The target is a thioredoxin-like fold domain-containing protein from Candidatus Micrarchaeota.

Target sequence: MDPIFIEVITSPNCPHSPKALKVAREIITKCKFPVILQESSIITEEGQIRAYEFNVDSTPAILINGRVAFVGVPTADELRNAVMEVKEKEEDRNTYFF

Starting minibinder: SGPTRREAKDFMREFRRALLAVVEDEQDRLTVKARLRAYFNEVEDVPPARFNRRHGLRVVRYLARLADRFGGGAPAPRSVVERLLRRALQ

Backbone model:
Amino acid sequence: MDPIFIEVITSPNCPHSPKALKVAREIITKCKFPVILQESSIITEEGQIRAYEFNVDSTPAILINGRVAFVGVPTADELRNAVMEVKEKEEDRNTYFF
Amino acid sequence: SGPTRREAKDFMREFRRALLAVVEDEQDRLTVKARLRAYFNEVEDVPPARFNRRHGLRVVRYLARLADRFGGGAPAPRSVVERLLRRALQ
């Protein structure tokens, strides 16, 4: 089974960006399956491209498996629930990709 | 002009097989699986009628970066990227 991918689009001058990363790290330790976390900071060219591709006007933004789930900082429970929902949907489709 | 969405997805599947054949580190394998699954979803979310040459070039760039980071110079994943690039430039 493929791990869940969390991408957090951040900016260096955003006081909420570190909070979103902290929430993501917290739920990773509680999941019983692998979760890969990536920060995509708009200070980098790649982070700017990612924000543009998803029409993200405000940081932080949290993507789960390539789809925007939150703009802003969710609670740990909210993020965990969103991750679980994606995991359930991906299990239903897993046979088509791999 | 350029690959269809279906063609791009087929290249991504071939690339995944080729890259995972040469990535031995378990954490790197997890990262590759996670990133390719997520990017496959991003491609799927583009309606087929709107998938154009620019989308194809974005896929080329994404796969090229993964090959550079995880492929260790192995020819098979790079070959997939090069074929997709040629298709995207047609």
């Amino acid at each position: 089974m493929d791990p869940i991918f969390i991408e957090v689009i951040t900016s260096p001058n955003c006081p909420h960006s570190p909070k979103a990363l902290k929430v993501a790290r917290e739920i990773i330790t509680k999941c019983k399956f692998p979760v890969i976390l990536q920060e995509s900071s708009i200070i980098t060219e790649e982070g700017q491209i990612r924000a543009y591709e998803f029409n993200v006007d405000s940081t932080p933004a949290i993507l789960i498996n390539g789809r925007v789930a939150f703009v802003g900082v969710p609670t740990a429970d909210e993020l965990r629930n969103a991750v679980m929902e994606v995991k359930e949907k991906e299990e239903d489709r897993n046979t088509y990709f791999f | 002009s350029g690959p269809t969405r279906r063609e791009a997805k087929d290249f991504m599947r071939e690339f995944r097989r080729a890259l995972l054949a040469v990535v031995e580190d378990e954490q790197d394998r997890l990262t590759v699986k996670a990133r390719l699954r997520a990017y496959f979803n991003e491609v799927e979310d583009v309606p087929p009628a709107r998938f154009n040459r620019r989308h194809g070039l974005r896929v080329v760039r994404y796969l090229a970066r993964l090959a550079d980071r995880f492929g260790g110079g192995a020819p098979a994943p790079r070959s997939v990227v090069e074929r997709l690039l040629r298709r995207a430039l047609q």

All structures and changes in binding described here were predicted by computation, not measured.

## Trial 1: F40L/D45L

With F40L/D45L in helix 2, predicted binding was far weaker than for the starting design. Leu40 still met target Phe97, but Leu45 only grazed target Phe54, Gly66 and Arg67, where Asp45 had formed a salt bridge with Arg67. The binder's Arg61 and Arg65 also lost their bridges to target Glu46. The missing charge pairs were a likely cause, though neither change was tested alone.

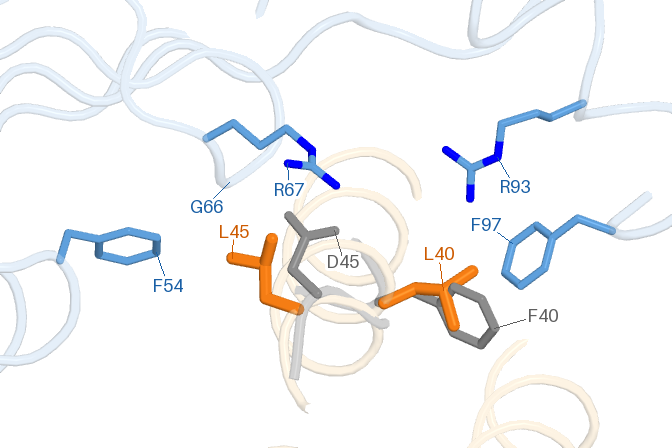
F40L/D45L near target Phe54, Arg67 and Phe97, with old side chains in gray, new ones in orange and target residues in blue. In every panel, a dashed line is a polar contact in that particular model; some don't hold up in repeat predictions, and the text doesn't count them.

## Trial 2: L30Q/N41W

L30Q/N41W, also in helix 2, was predicted to be very harmful. Leu30 had rested against target Pro3 and Pro34, while Asn41 had hydrogen-bonded to target Glu90, Arg93 and the Asn65 backbone. The variant could not be placed reliably, but a bulky tryptophan would probably struggle to replace a small amide that both donates and accepts hydrogen bonds.

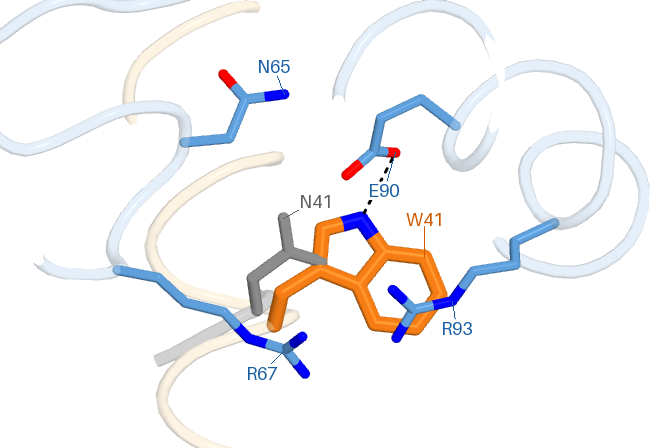
N41W among target Asn65, Arg67, Glu90 and Arg93.

## Trial 3: R35K

Computed binding went up with R35K in helix 2, and this design became the current lead. Lys35 kept the arginine's contact with target Phe5 and added a hydrogen bond to Gln38, both strand residues, although binder Leu30 lost touch with target Pro3. Lysine may have fitted better because its chain could lie along the ring while its amine reached the glutamine.

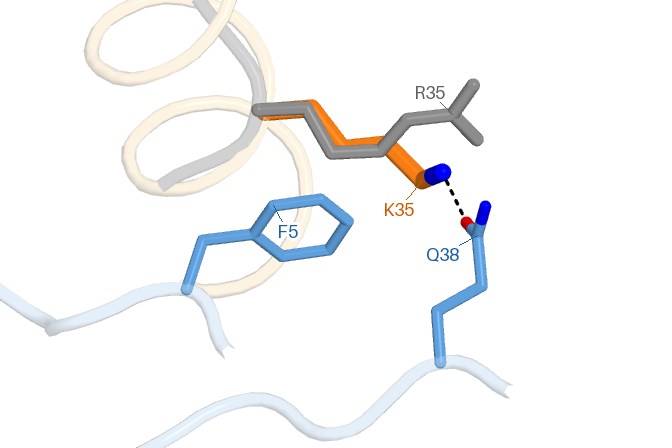
R35K beside target Phe5 and Gln38.

## Trial 4: F40Y

F40Y in helix 2 was predicted to be harmless but no real improvement, so it was not kept. Tyr40 held on to target Phe97 and also reached Phe98, and binder Leu30 regained target Pro3. Either aromatic ring apparently suited the target's C-terminal tail.

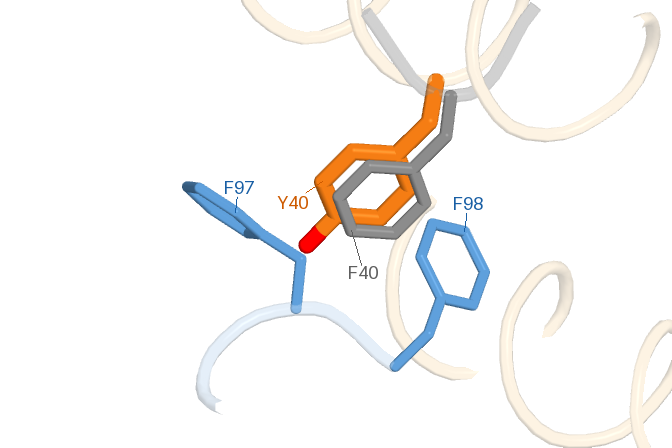
F40Y next to target Phe97 and Phe98.

## Trial 5: A38S/E42F

The predicted effect of A38S/E42F in helix 2 was strongly negative. Ser38 kept the alanine's contacts with target Phe5 and Asn65 and added a hydrogen bond to the Gly66 backbone. Phe42 lay against target Glu53 and Phe54, but lacked Glu42's salt bridge to target Arg50. That bridge may have been worth more than relieving the glutamate's closeness to target Glu7 and Glu53.

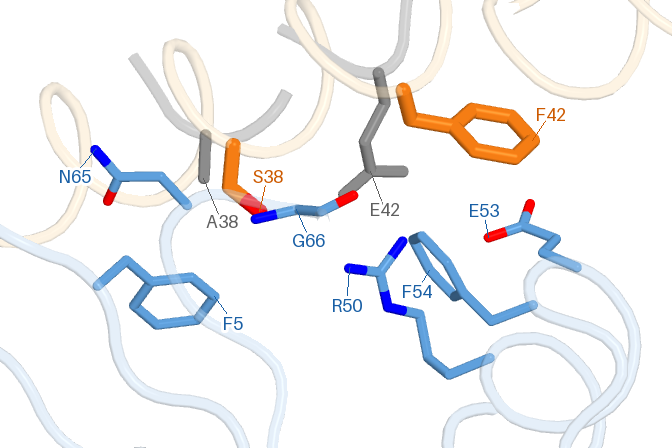
A38S/E42F with target Phe5, Arg50, Glu53, Phe54, Asn65 and Gly66.

## Trial 6: M12L/K33R

M12L/K33R was expected to help, and both changes joined R35K in the current lead. In helix 2, Lys33 had touched only target Pro3. Arg33 kept that contact, formed a salt bridge with target Asp2 and hydrogen-bonded to the Met1 backbone, as its broad guanidinium group is well suited to do. Binder Arg16 also gained a bridge to Asp2. Position 12 in helix 1 had no lasting target contact before or after, but its contribution could not be separated out.

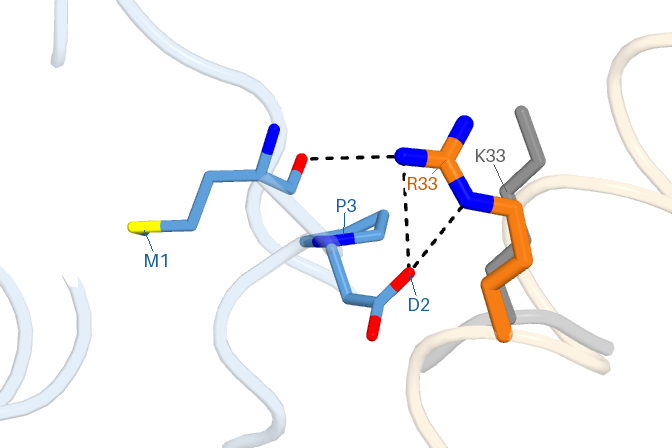
K33R beside target Met1, Asp2 and Pro3.

## Trial 7: R16Y/L30M

Computed binding dropped sharply with R16Y/L30M. In helix 1, Tyr16 stayed against target Phe97 and Phe98 but gave up the arginine's salt bridge to Asp2. In helix 2, Met30 reached target Pro34 as well as Pro3, while binder Asn41 lost its hydrogen bond to target Arg93. The extra nonpolar contact seemed a poor exchange for these polar ones.

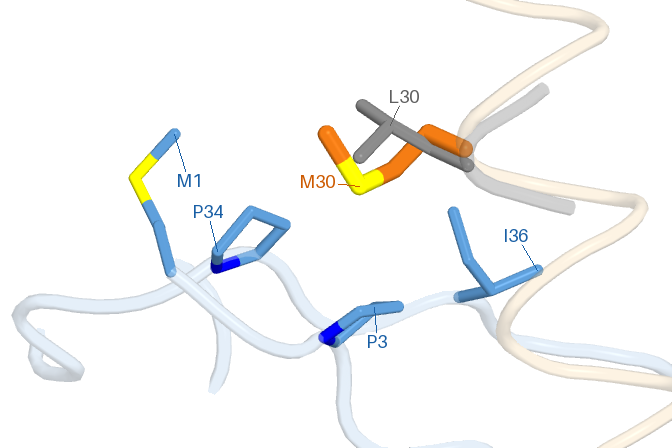
L30M near target Met1, Pro3, Pro34 and Ile36.

## Trial 8: E42D/E44A

E42D/E44A in helix 2 was expected to hurt badly. In the current lead, Glu42 paired with target Arg50 and Glu44 with target Arg93. No dependable arrangement of the new complex emerged. Alanine could not supply the second bridge, and aspartate may have been too short for the first.

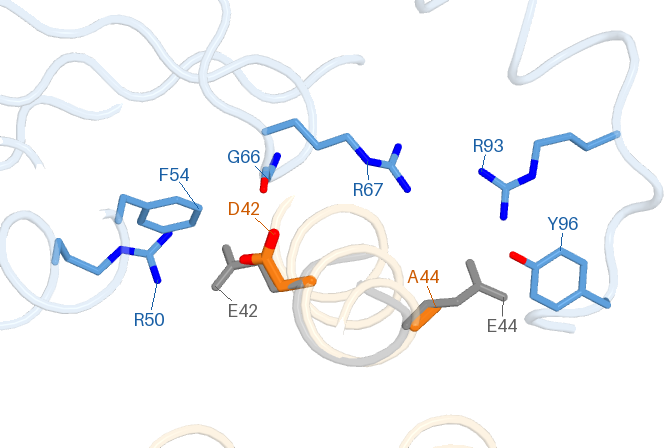
E42D/E44A laid onto the earlier design's pose, near target Arg50, Phe54 and Arg93.

## Trial 9: R13H/E44L

Predicted binding was much weaker with R13H/E44L. His13 in helix 1 preserved the contact with target Phe97 and added a hydrogen bond to its backbone. Leu44 in helix 2, however, found no consistent partner, whereas Glu44 had bridged to target Arg93. This again suggested a need for an acid at position 44, without isolating it.

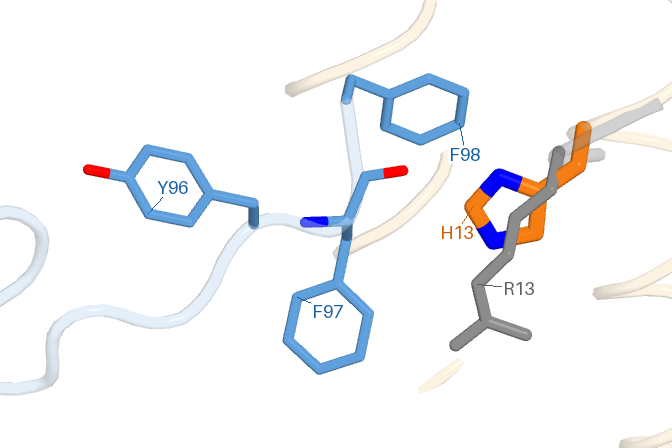
R13H alongside target Tyr96, Phe97 and Phe98.

## Trial 10: L30I/F40Y

The helix 2 pair L30I/F40Y had a negative predicted effect. Ile30 touched target Ile36 in addition to Pro3, and Tyr40 remained on target Phe97, so the contacts did not explain the decline. Since F40Y had been neutral in an earlier lead, suspicion fell on isoleucine, whose β-branched side chain suits a helix less well than leucine's.

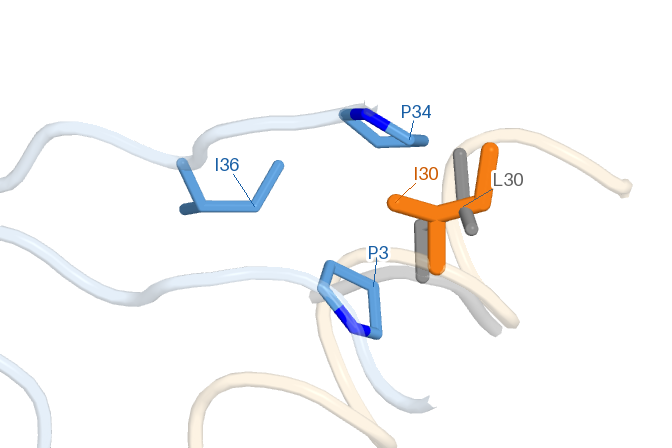
L30I with target Pro3, Pro34 and Ile36.

## Trial 11: R33S/A34G

R33S/A34G in helix 2 was predicted to be severely harmful. Ser33 offered just a hydrogen bond to target Asp2 in place of the arginine's hold on Met1, Asp2 and Pro3. Ala34 had nestled against target Pro3, Phe5 and Ile36, while Gly34 merely brushed the first two. Both changes thinned the interface, and glycine may also have loosened the helix.

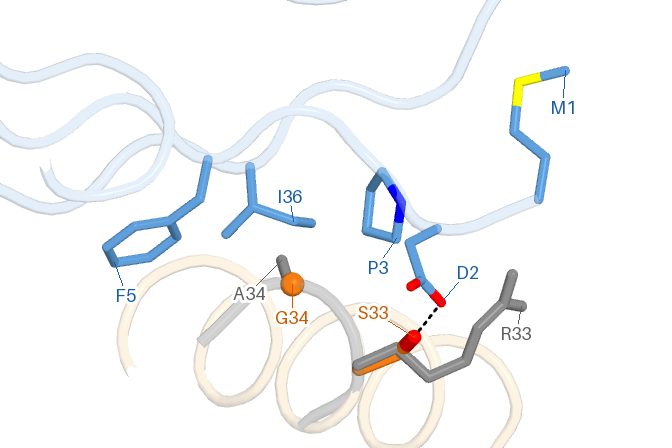
R33S/A34G facing target Met1, Asp2, Pro3, Phe5 and Ile36.

## Trial 12: D45N/R65Q

D45N/R65Q sent computed binding down steeply. Asn45 in helix 2 still reached target Arg67, and Gln65 in helix 3 still reached target Glu46, but each salt bridge had become a hydrogen bond. Gains elsewhere, including a bridge from binder Arg61 to Glu46, did not compensate. Charge itself probably mattered at one or both positions.

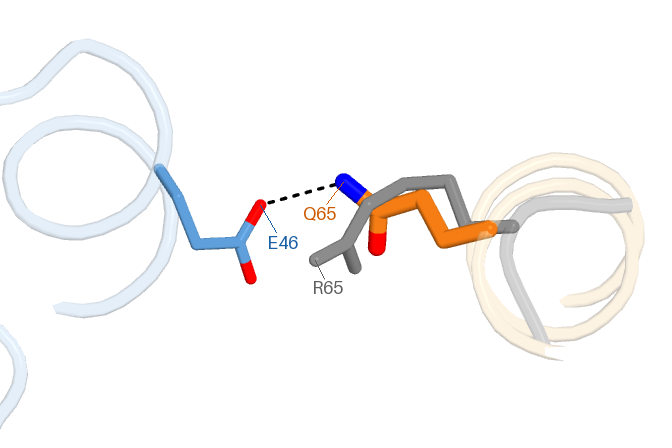
R65Q opposite target Glu46.

## Trial 13: R13V/K35H

Predicted binding was weaker after R13V/K35H. The short Val13 in helix 1 no longer held target Phe97, while His35 in helix 2 reproduced the lysine's contacts with target Phe5 and Gln38. Binder Asn41 also lost its hydrogen bond to target Arg93. A looser hold near the target's C-terminus was one plausible reason, as was the removal of positive charge.

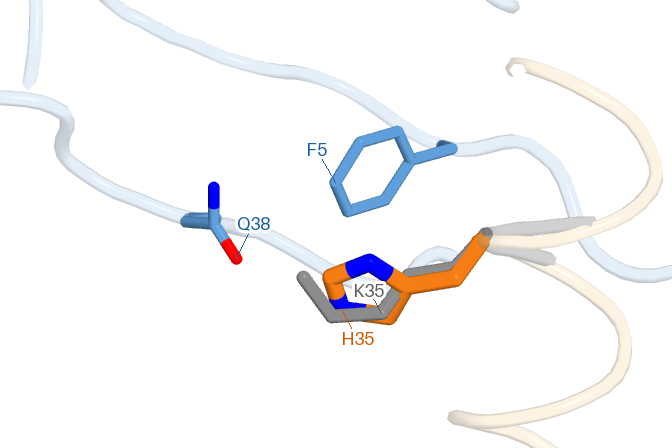
K35H beside target Phe5 and Gln38.

## Trial 14: R16P

R16P in helix 1 was expected to hurt. Pro16 still touched target Phe97 and Phe98, but the salt bridge to Asp2 was gone. Binder Arg33 also lost its bond to the target's Met1 backbone, and binder Phe40 its contact with Phe97. This single change showed that position 16 mattered, although proline's tendency to distort helices could have contributed along with the lost charge.

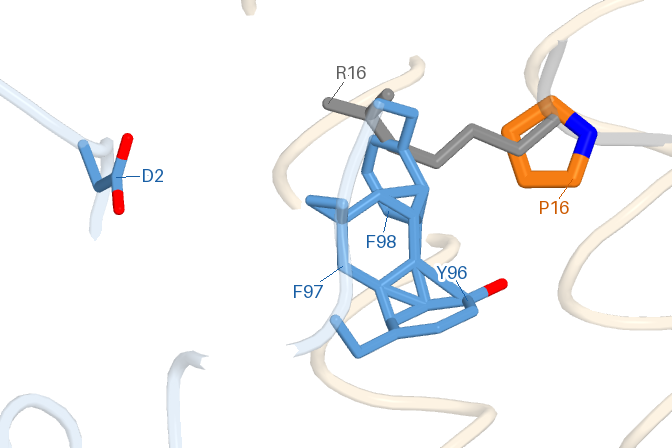
R16P near target Asp2, Tyr96, Phe97 and Phe98.

## Trial 15: K35I/R61E

For K35I/R61E, the predicted effect was large and negative. The binder's placement was too uncertain to read new contacts. Isoleucine in helix 2 could not have made Lys35's hydrogen bond to target Gln38. Arg61 in helix 3 had only skimmed target Ile49, but a glutamate there might have been repelled by target Glu46 and Glu53.

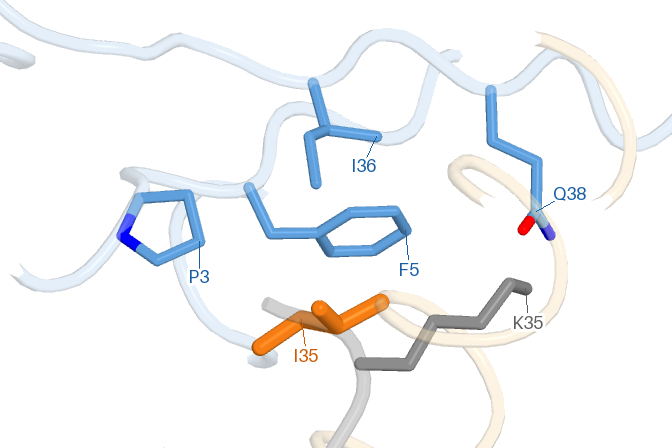
K35I with target Pro3, Phe5, Ile36 and Gln38.

## Trial 16: R16F/A38Q

R16F/A38Q made predicted binding far weaker, and the modelling settled on no trustworthy complex. Phenylalanine in helix 1 could not replace Arg16's bridge to target Asp2. Ala38 in helix 2 had sat against target Phe5 and Asn65, where there may have been too little room for glutamine.

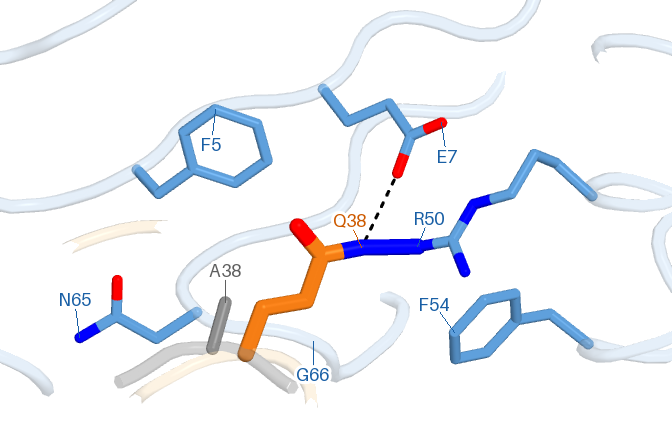
A38Q amid target Phe5, Phe54, Asn65 and Gly66.

## Trial 17: F11A/Y62H

F11A/Y62H was predicted to be helpful, and both changes entered the current lead. His62 in helix 3 hydrogen-bonded to target Arg50, where Tyr62 had lacked a regular partner. An unprotonated histidine nitrogen can accept such a bond. Binder Arg58 and Arg61 gained salt bridges to target Glu53 and Glu46, respectively, suggesting a better seated helix 3, even though Arg58 now lay near the like-charged Arg50. Position 11 in helix 1 made no persistent target contact either way, but could have acted indirectly.

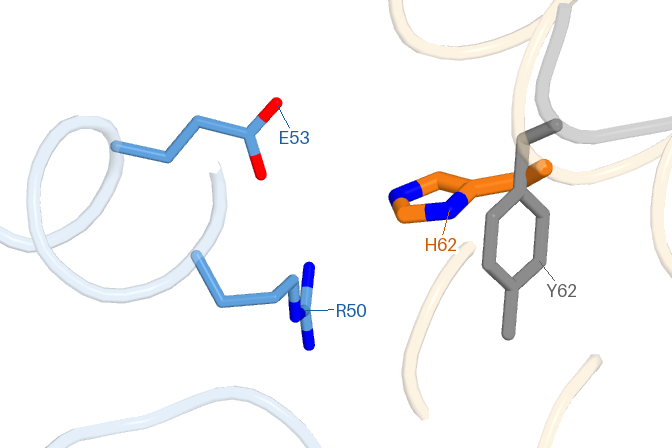
Y62H near target Arg50 and Glu53.

## Trial 18: E42M/R78A

Computed binding fell a long way with E42M/R78A. Met42 in helix 2 kept contact with target Phe54 but lost Gly66 and the bridge to Arg50, and binder Glu44 lost its bridge to target Arg93. Position 78 in helix 4 did not engage the target in either form. As in trial 5, a nonpolar side chain seemed unable to stand in for Glu42.

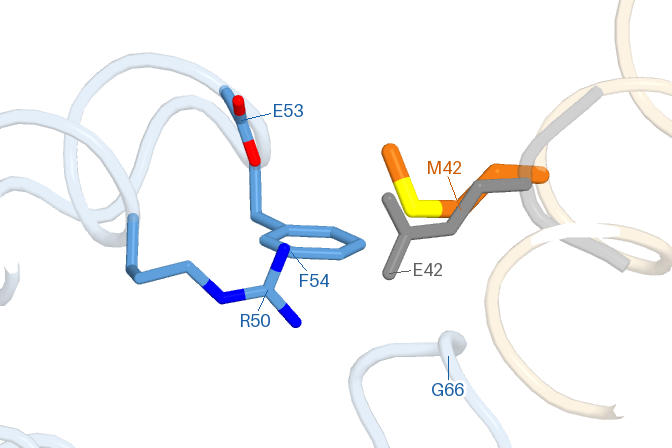
E42M among target Arg50, Glu53, Phe54 and Gly66.

## Trial 19: L12I/R16W

L12I/R16W in helix 1 was expected to hurt greatly. Trp16 leaned on target Phe97 and Phe98 in place of the arginine's salt bridge to Asp2, and binder Arg33 sat less closely against Asp2. Aromatic contact again appeared to be no substitute for charge, though Ile12, without a stable target contact of its own, might also have disturbed the fold.

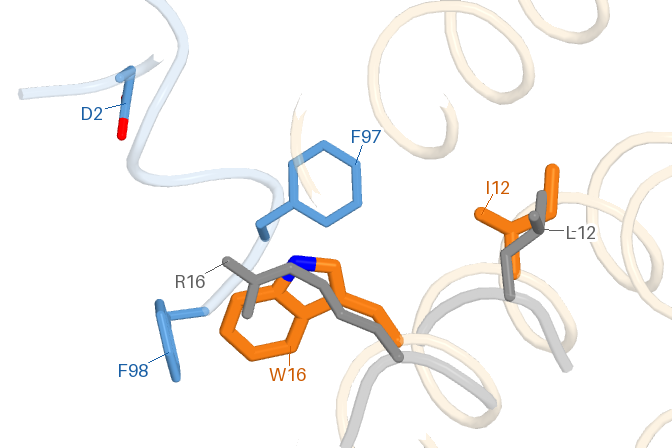
L12I/R16W with target Asp2, Phe97 and Phe98.

## What the predictions favor

The best design came from trial 17 and carried F11A/M12L/K33R/R35K/Y62H. Its predicted binding was far stronger than that of the starting design, and its interface was modelled with confidence.

Final sequence: SGPTRREAKDALREFRRALLAVVEDEQDRLTVRAKLRAYFNEVEDVPPARFNRRHGLRVVRHLARLADRFGGGAPAPRSVVERLLRRALQ

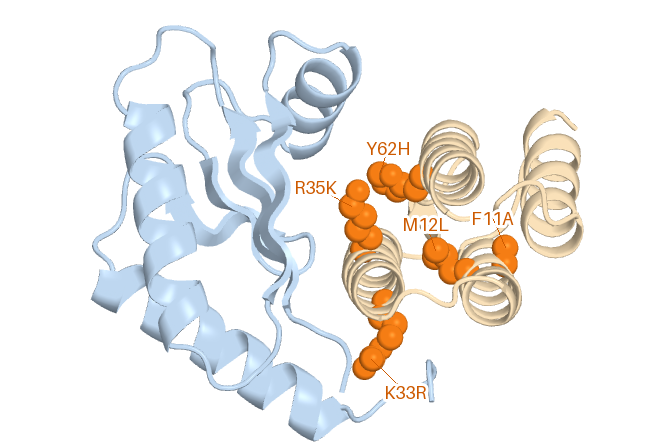
The whole final complex, with the target in pale blue, the binder in pale orange and side chains that differ from the start as orange spheres.

The predictions favor a binder whose helix 2 carries the interface, with a compact nonpolar center. Binder Leu30, Ala34 and Ala38 cover the patch around target Pro3, Phe5 and Ile36, while Lys35 lies against target Phe5 and bonds to Gln38. Position 40 accepts phenylalanine or tyrosine against target Phe97, and position 41 appears to want a small amide for target Asn65, Glu90 and Arg93.

Around that center, they favor matched charges. Binder Arg16, Arg33 and Arg37 surround target Asp2, and binder Glu42, Glu44 and Asp45 pair with target Arg50, Arg93 and Arg67, respectively. On helix 3, Arg58, Arg61 and Arg65 face target Glu46 and Glu53, with His62 bonding to target Arg50.

Most changes came in pairs, so individual preferences remain largely inferred. Still, the predictions argue against trading salt bridges for nonpolar or neutral side chains, especially at binder positions 16, 42, 44 and 45. They also discourage bulk at 38 and 41, an acid at 61, and glycine or proline in the contacting helices.